Interviewer: The target is the muscle fatty acid-binding protein of scallops (family Pectinidae).
Target sequence: MAVLNGKWKLASVDNFAPYLDAIGASGEDKQRGLQGLSADHNIVQEITIDGTSVTIKTTTPLGSTESKATIGQEADQKSMDGRDLKVTYTIDGNSLVESQTGAYTSTNTRSVSGSEMIMTMTSGGVTTTRKYNKQ
Starting antibody Fv, heavy and light chains: VH: EVKLDETGGGLVQPGRPMKLSCVASGFTFSDYHMNWVRQSPEKGLEWVAQILNPDMSYETYYSDSVKGRFTISRDDSKSSVYLQMNNLRAEDMGIYYCTSLRNAFDYWGQGTLVTVSA VL: DVVMTQTPLSLPVSLGDQASISCRSSQSSLSFDGPAFLHWYLQKPGQSPKLLIYKVSNRASGVPDRFSGSGSGTDFTLKISRVEAEDLGVYFCSQSFVFPITFGGGTKLEIK

Structure prediction before any mutation:
């Protein structure tokens, strides 16, 4: 689990537009997601896992967000487009699994493969893959 | 206590250069994008320039009104950010604030006045 | 550029009143990263601006809970539930969802 700790810079994004469709993002919301979260190497995700505590900070040139959670505890969270979600983090082997329910269902998994952190997000049978390089 | 201390302002003739400096303390400087924002009675608050943190390779962004004339830089070992202003114009007059960006413009200095007068 | 329009330009109030300030953007956010990157700053007399509210509704450290922000799309509101003398100054909204980062023209809160 400590292998996920550190700063990870976004290097590539695959299949993000269909994923946005699957979670019900449309029109301007989808356009905003594609533009702001696409394959832009100026997105850095910092992951800190300490015992049961998870902190994820995402930084862009224009601002940042931070999410804090306790592994195994469901929490209220807003989706990327402002809708209500319930979010639970769990550990599955060497992967951090984020289960989202509410406005939509998504399973978001973070794992390390070699020098990369691979984040997959799956909703309605549609998977997007975001690959990050260790900083 | 967070502090951002701007220096280098003053009176300058049109067409001449000026360099502003800002020294920061009280926060982890390398986590923040550093910015200059200016304020004038005519135009209010205007973003001028940004230099990104080290994780984003110190990339720079400029407002159209200053592109090609102004250069932002930073020295993280000194917790400092700089603005080199060349070919100054009357429209560049105002109070220049050093700001740090993570959520928004999280921290602001007290400002340094730049007066452009023949 | 995204134009930020604030209303009113001046807002005279009595101490203890509720105050409400509107900010409209000429474009909606193009970022899909949580709440819109719409922020509020307060510039008290003789001081530099300071962050008050970030990302629509999040209070900056040390900001009293009588300040609240709301809104979405292109329409945003800052509310002060009970105005105190220390709240005097000029309030600015700002967007940071696209370059260039832009500010509203300001709303001056003044005590009658």
């Amino acid at each position: 689990m400590a292998v996920l700790n550190g700063k990870w810079k976004l290097a590539s994004v695959d299949n993000f537009a269909p994923y946005l469709d699957a979670i019900g993002a449309s029109g301007e919301d989808k356009q905003r997601g594609l533009q702001g979260l696409s394959a832009d190497h100026n997105i850095v995700q910092e992951i800190t896992i300490d015992g049961t505590s998870v902190t994820i900070k995402t930084t862009t040139p224009l601002g940042s967000t931070e999410s804090k959670a306790t592994i195994g505890q469901e929490a209220d969270q807003k989706s990327m487009d402002g809708r209500d979600l319930k979010v639970t983090y769990t550990i599955d082997g060497n992967s951090l699994v984020e289960s989202q329910t509410g406005a939509y269902t998504s399973t978001n998994t973070r794992s390390v493969s070699g020098s990369e952190m691979i984040m997959t997000m799956t909703s309605g049978g549609v998977t997007t893959t975001r690959k990050y390089n260790k900083q | 206590e967070v502090k951002l201390d701007e220096t280098g302002g003053g009176l300058v003739q049109p067409g001449r250069p000026m360099k502003l400096s800002c020294v920061a303390s009280g926060f982890t400087f390398s986590d923040y994008h550093m910015n200059w924002v200016r304020q004038s009675p005519e135009k209010g608050l205007e973003w001028v320039a940004q230099i990104l943190n080290p994780d984003m390779s110190y990339e720079t962004y400029y407002s159209d009104s200053v592109k090609g004339r102004f250069t932002i830089s930073r020295d993280d070992s000194k917790s400092s950010v700089y603005l080199q202003m060349n070919n100054l114009r009357a429209e560049d007059m105002g109070i220049y604030y050093c700001t740090s960006l993570r959520n928004a413009f999280d921290y602001w200095g007290q400002g340094t006045l730049v007066t452009v007068s023949a | 550029d995204v134009v930020m329009t604030q209303t009113p330009l001046s807002l005279p109030v009595s101490l203890g009143d509720q105050a409400s300030i509107s900010c409209r953007s000429s474009q909606s956010s193009l970022s899909f990263d949580g709440p819109a990157f719409l922020h509020w700053y307060l510039q008290k007399p003789g001081q530099s601006p300071k962050l008050l509210i970030y990302k629509v509704s999040n209070r900056a450290s040390g900001v009293p809970d009588r300040f609240s922000g709301s809104g979405s799309g292109t329409d945003f509101t800052l509310k002060i539930s009970r105005v105190e003398a220390e709240d005097l100054g000029v309030y600015f909204c700002s967007q940071s969802f696209v370059f260039p980062i832009t500010f509203g023209g300001g709303t001056k809160l003044e005590i009658k």
Everything discussed here, structures and effects alike, is computed by modelling the complex and judging its interface, not measured; residues are numbered sequentially along each chain. Each mutant is compared with the reference, the best design so far. The first carries heavy His33Gly + light Asp33Trp + light Phe99Trp. How does it fare?

Designer: The modelled interaction gets weaker, so the starting design stays the reference. In that design, heavy His33, in the first heavy-chain loop, uses its side chain to hydrogen-bond the backbone of the target's Thr60 and also lies against the target's Pro61. Glycine has no side chain to do either, and the contact disappears. Light Trp33, in the first light-chain loop, moves from the target's Thr65 to its Gly36, Leu37 and Thr60, while light Trp99 keeps the phenylalanine's contacts with Pro61 and Leu62. Elsewhere, heavy Asp31 loses its salt bridge with the target's Lys7. Losing the histidine may be part of the cost, but three substitutions arrive together and this mutant can't separate them.

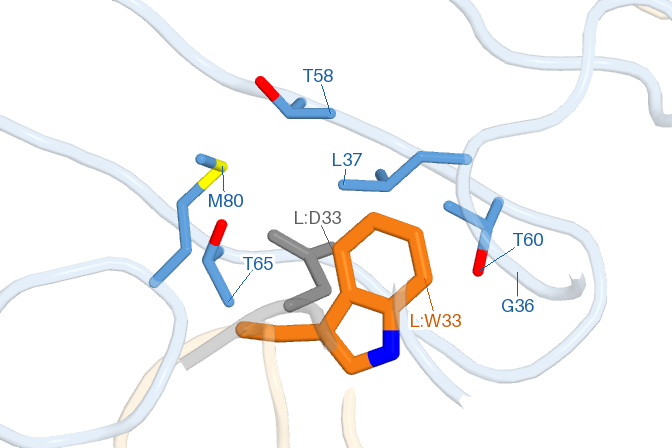
Light Asp33Trp, with the old side chain in gray, the new one in orange and the target's residues, including Leu37, Thr60 and Met80, in blue. In every panel, a dashed line is a polar contact in that particular model; the description keeps to bonds found in a majority of the models.

Interviewer: Next is a single substitution, light Ser28Thr, near the start of that same light-chain loop. What does it do?

Designer: The modelled interaction hardly changes, and the reference stays as it is. Serine hydrogen-bonds the target's Glu28. Threonine, which keeps the hydroxyl and adds a methyl group, sits only loosely near Glu28 and Arg32. That one hydrogen bond probably contributes little to the predicted binding.

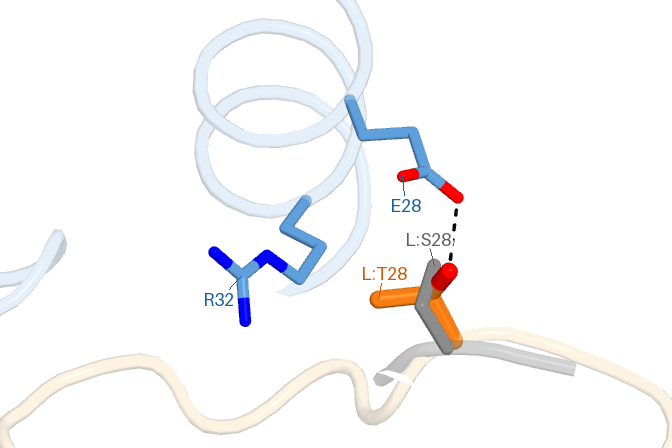
Light Ser28Thr beside the target's Glu28 and Arg32.

Interviewer: The following mutant combines heavy Met56Asp + heavy Tyr58Ile + light Ser31Gly. What happens?

Designer: It gives a weaker modelled interaction, and none of the three is carried forward. Heavy Met56, in the second heavy-chain loop, is a busy residue: it lies against the target's Asn42, Ile43, Val44, Thr59, Thr60 and Pro61. Aspartate there holds no steady contact at all. Heavy 58 touches nothing before or after, and light 31 only shifts from the edge of Arg32 to the edge of Ser79 and Met80. Heavy Asp55 also loses its salt bridge with Lys7. A short, charged side chain is a poor stand-in for a long, greasy one, which likely explains much of the loss, though the trio isn't dissected.

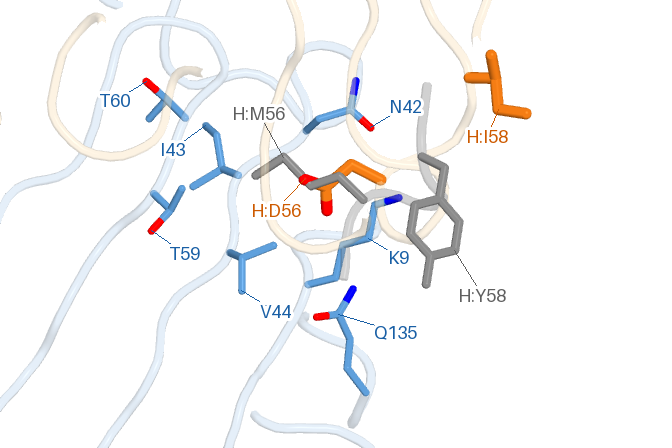
Heavy Met56Asp and heavy Tyr58Ile near the target's Asn42, Val44, Thr60 and Pro61.

Interviewer: Now light position 33 again, this time alone: light Asp33Tyr. How does it compare?

Designer: Here the modelled interaction gets stronger, and this mutant becomes the reference. Aspartate only rests against the target's Thr65. The tyrosine side chain hydrogen-bonds the backbone of Gly36 and packs against Leu37 and Thr60. Its neighbour, light Leu30, gains contacts with Asp29 and Asp81, while heavy Asp55 loses a backbone hydrogen bond to Lys9. The likely reason is that tyrosine offers a large aromatic surface and a polar group, where aspartate offers a small charged one.

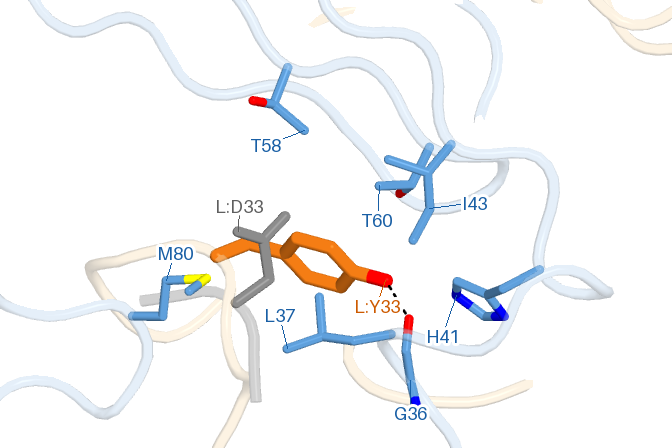
Light Asp33Tyr among the target's Gly36, Leu37, Ile43 and Thr60.

Interviewer: With Tyr33 in place, the next mutant changes the residue beside it: light Phe32Trp. What is the effect?

Designer: A stronger modelled interaction again, so the reference now carries both light Trp32 and light Tyr33. Phenylalanine already touches the target's Asp29, Arg32, Gly33, Leu37, Met80 and Asp81. Tryptophan keeps all of these, adds Leu20 and Ala25, and hydrogen-bonds the backbone of Asp29 through its side chain. Light Tyr33 also picks up Ile43. A bigger aromatic side chain that can also hydrogen-bond seems to suit this largely greasy site.

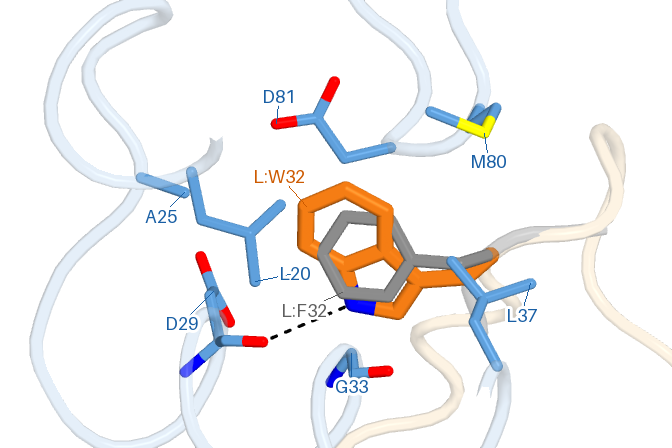
Light Phe32Trp among the target's Leu20, Ala25, Asp29, Leu37 and Met80.

Interviewer: Then come heavy Asp31Lys + heavy Arg102Glu + light Phe37Pro. What do they do together?

Designer: Together they make the modelled interaction weaker, and the reference is unchanged. Heavy Arg102, in the third heavy-chain loop, sits near the target's Lys57, positive beside positive. Glutamate turns that into a salt bridge and keeps a backbone-to-backbone hydrogen bond with Ser64. The other two positions lose out: heavy 31 gives up a slight contact with Lys7, and light 37 no longer packs on Leu62 and Gly63. Heavy Asn103 also drops its hydrogen bond to Ser64. The new salt bridge evidently doesn't make up for the rest, but which change costs most stays open.

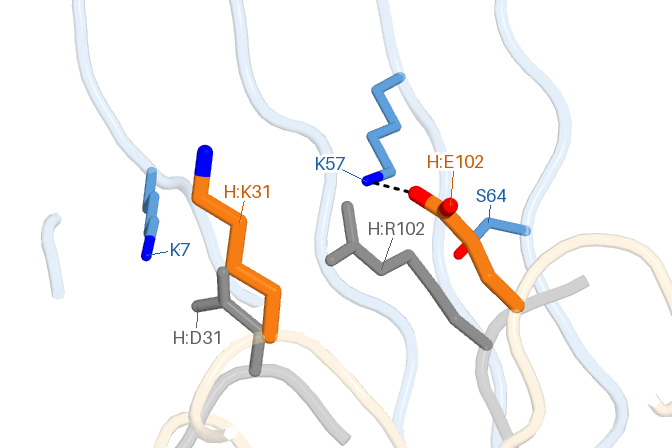
Heavy Asp31Lys and heavy Arg102Glu near the target's Lys7, Lys57 and Ser64.

Interviewer: Another trio: heavy Leu52Phe + heavy Arg102Ala + light Gly34Asp. Where does that land?

Designer: Far below the reference, with a much weaker modelled interaction. In the reference, heavy Leu52 packs on the target's Asn42 and Pro61, heavy Arg102 lies near Lys57 and hydrogen-bonds Ser64 through its backbone, and light Gly34 comes close to Ser79 and Met80. For the mutant, the prediction settles on no trustworthy arrangement, so there are no new contacts to read. Nothing here says which substitution is responsible.

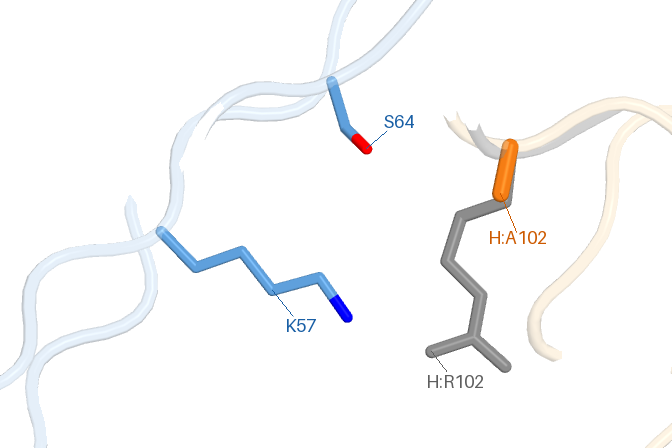
Heavy Arg102Ala, laid onto the earlier design's pose, near the target's Lys57 and Ser64.

Interviewer: Back to a single change, light Ser29Leu in the first light-chain loop. How does it turn out?

Designer: The modelled interaction gets much weaker, and serine stays. That is surprising from the contacts alone: Ser29 only grazes the target's Arg32, and Leu29 has no steady contact. Around it, light Leu30 loses Asp29 while light Phe97 gains Arg32. These shifts look too small to account for so large a drop, so the cause remains unexplained.

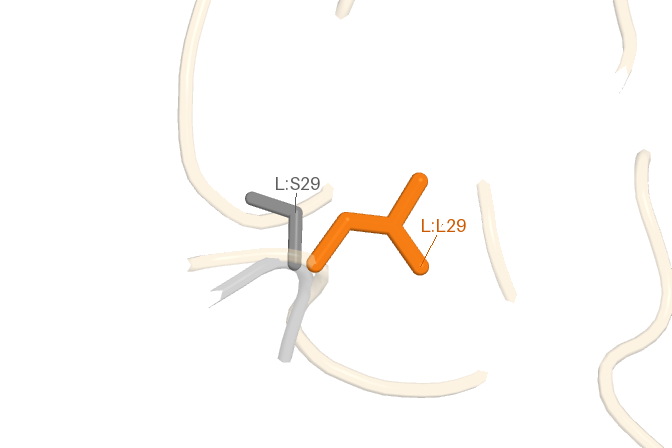
Light Ser29Leu, with no target residue close enough to be drawn.

Interviewer: And heavy Asn103Gln, next to Arg102 in the third heavy-chain loop?

Designer: No real difference in the modelled interaction, so the reference keeps asparagine. Both side chains hydrogen-bond the target's Ser64. Glutamine is one carbon longer but ends in the same amide group, which probably explains why the swap is neutral.

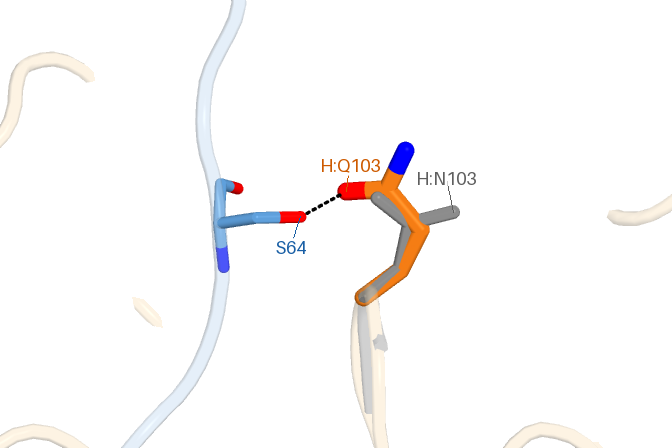
Heavy Asn103Gln beside the target's Ser64.

Interviewer: The next mutant has heavy Leu101Met + light Gly34Glu + light Phe97Leu. What is the result?

Designer: A much weaker modelled interaction, and all three are dropped. Beforehand, each position makes only light contact: heavy Leu101 with the target's Pro61, Leu62 and Gly63, light Gly34 with Ser79 and Met80, and light Phe97 with Arg32 and Leu62. The mutant has no dependable predicted pose, so its contacts can't explain the fall, nor can the blame be shared out.

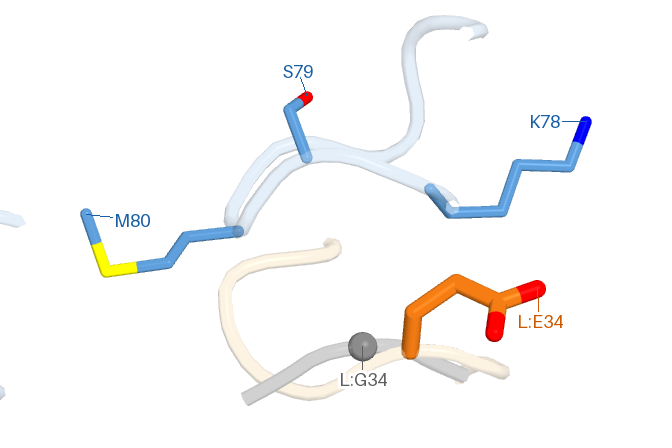
Light Gly34Glu near the target's Lys78, Ser79 and Met80.

Interviewer: Light position 33 returns with light Tyr33Pro. What changes?

Designer: The modelled interaction gets weaker, and Tyr33 remains. Tyrosine hydrogen-bonds the backbone of the target's Gly36 and packs on Leu37, Ile43, Thr58 and Thr60. Proline keeps only the backbone hydrogen bond to Thr65, plus some packing there. The neighbour suffers too: light Trp32 loses Leu20, Ala25 and its hydrogen bond to Asp29, gaining only Met121. The likely cost is this shared loss of contact, at position 33 and at the tryptophan beside it.

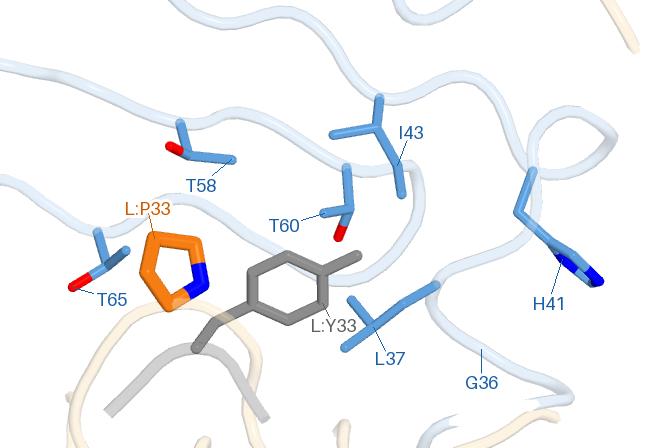
Light Tyr33Pro near the target's Gly36, Leu37, Ile43, Thr60 and Thr65.

Interviewer: Heavy position 33 is now tested alone, with heavy His33Phe. How does the mutant do?

Designer: It comes out weaker in the modelled interaction, so histidine is kept. Phenylalanine does pack well, on the target's Thr59, Thr60 and Pro61, but it can't make histidine's side-chain hydrogen bond to the backbone of Thr60. Hydrogen bonds from heavy Asn103 to Ser64 and from light Ser96 to the backbone of Leu62 also go. The natural inference is that this spot needs a polar group as well as a ring.

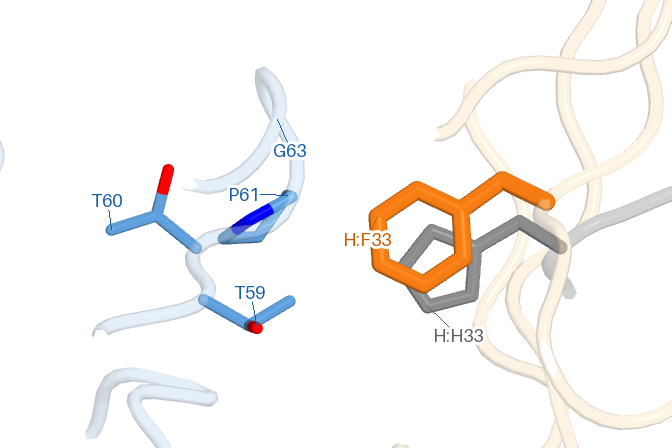
Heavy His33Phe near the target's Thr59, Thr60 and Pro61.

Interviewer: What about light Trp32Leu, at the position that went from phenylalanine to tryptophan?

Designer: That substitution makes the modelled interaction weaker, and tryptophan stays. Its broad set of contacts, from Leu20 to Asp81, shrinks to packing on the target's Arg32 alone, and the hydrogen bond to the backbone of Asp29 is gone. Light Tyr33 also loses Ile43 and Thr58. Leucine is greasy but much smaller, and probably can't cover the same surface.

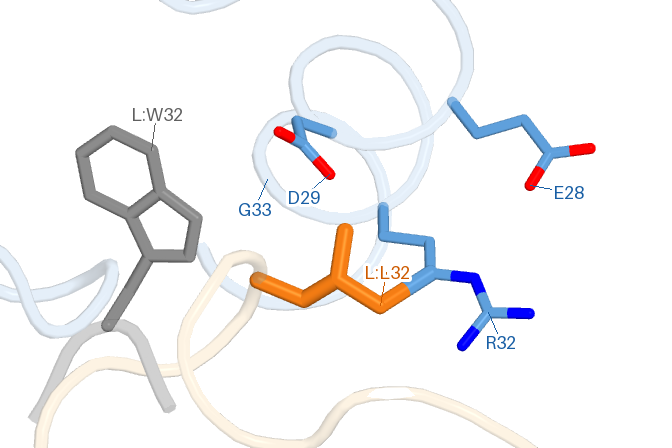
Light Trp32Leu near the target's Asp29, Arg32 and Gly33.

Interviewer: Heavy Leu101Pro puts a proline in the third heavy-chain loop. What follows?

Designer: The modelled interaction becomes much weaker, and the reference holds. Leu101 has only slight contact with the target's Pro61, Leu62 and Gly63, and the mutant yields no reliable pose to compare. Proline restricts the backbone, so it may disturb the loop's shape, but the contacts can't confirm that.

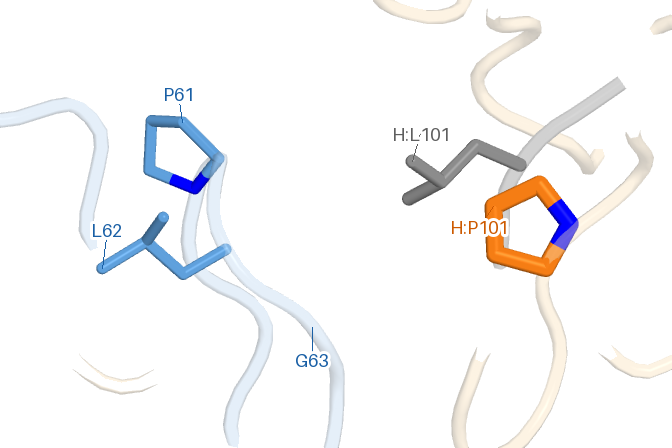
Heavy Leu101Pro near the target's Pro61, Leu62 and Gly63.

Interviewer: One more trio: heavy Arg102Tyr + light Tyr33Leu + light Ile101Phe. How does it compare?

Designer: The modelled interaction gets stronger, and this mutant becomes the reference. Heavy Tyr102 packs on the target's Lys57 and Ser64, where arginine had set like charges side by side, and it keeps the backbone-to-backbone hydrogen bond with Ser64. Light Leu33 gives up most of tyrosine's contacts but still packs on Thr60 and gains a backbone-to-backbone hydrogen bond with Met80. Light Phe101 stays on Leu62. Some hydrogen bonds are lost, from heavy Asn103 and light Ser96. Removing the charge clash may help, but the gain belongs to the trio, and Leu33 isn't shown to beat Tyr33 by itself.

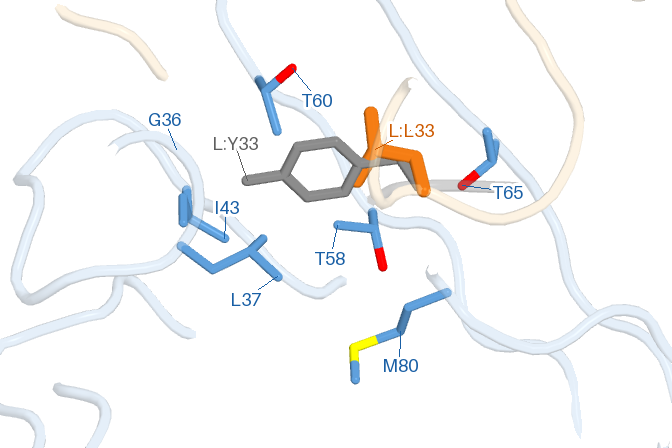
Light Tyr33Leu near the target's Leu37, Thr60, Thr65 and Met80.

Interviewer: So which design ends up best overall?

Designer: That last mutant. It differs from the start by heavy Arg102Tyr, light Phe32Trp, light Asp33Leu and light Ile101Phe, and its modelled interaction is far stronger than the starting design's.
Final design, heavy and light chains: VH: EVKLDETGGGLVQPGRPMKLSCVASGFTFSDYHMNWVRQSPEKGLEWVAQILNPDMSYETYYSDSVKGRFTISRDDSKSSVYLQMNNLRAEDMGIYYCTSLYNAFDYWGQGTLVTVSA VL: DVVMTQTPLSLPVSLGDQASISCRSSQSSLSWLGPAFLHWYLQKPGQSPKLLIYKVSNRASGVPDRFSGSGSGTDFTLKISRVEAEDLGVYFCSQSFVFPFTFGGGTKLEIK

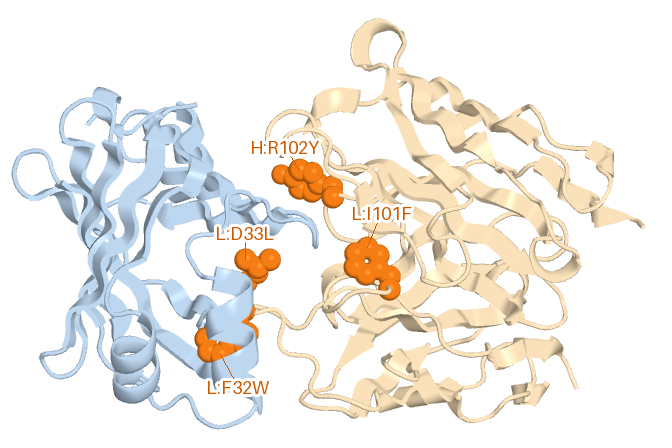
The whole final complex, with the target in pale blue, the binder in pale orange and the changed side chains as orange spheres.

Interviewer: What, then, does this target want from a binder?

Designer: The predictions favor a large aromatic at light 32, above all tryptophan, to cover the target's surface from Leu20 to Asp81; leucine is too small. Beside it, light 33 favors tyrosine over aspartate or proline, and leucine works within the final combination. Heavy 33 favors histidine, which pairs a ring with a hydrogen bond to the backbone of Thr60. Heavy 56 appears to want a long, greasy side chain such as methionine against Thr59, Thr60 and Pro61, and light 37 seems to want its phenylalanine, though both were tested only in groups.

Near Lys57, tyrosine at heavy 102 is the best-supported choice, again only as part of a group. Light 28 and heavy 103 tolerate close relatives of what they have. The things to avoid are leucine at light 29 and proline at heavy 101, and more tentatively an acidic residue at light 34, since both mutants carrying one fare much worse but have other substitutions too. Even a residue with little contact can matter a great deal to the prediction.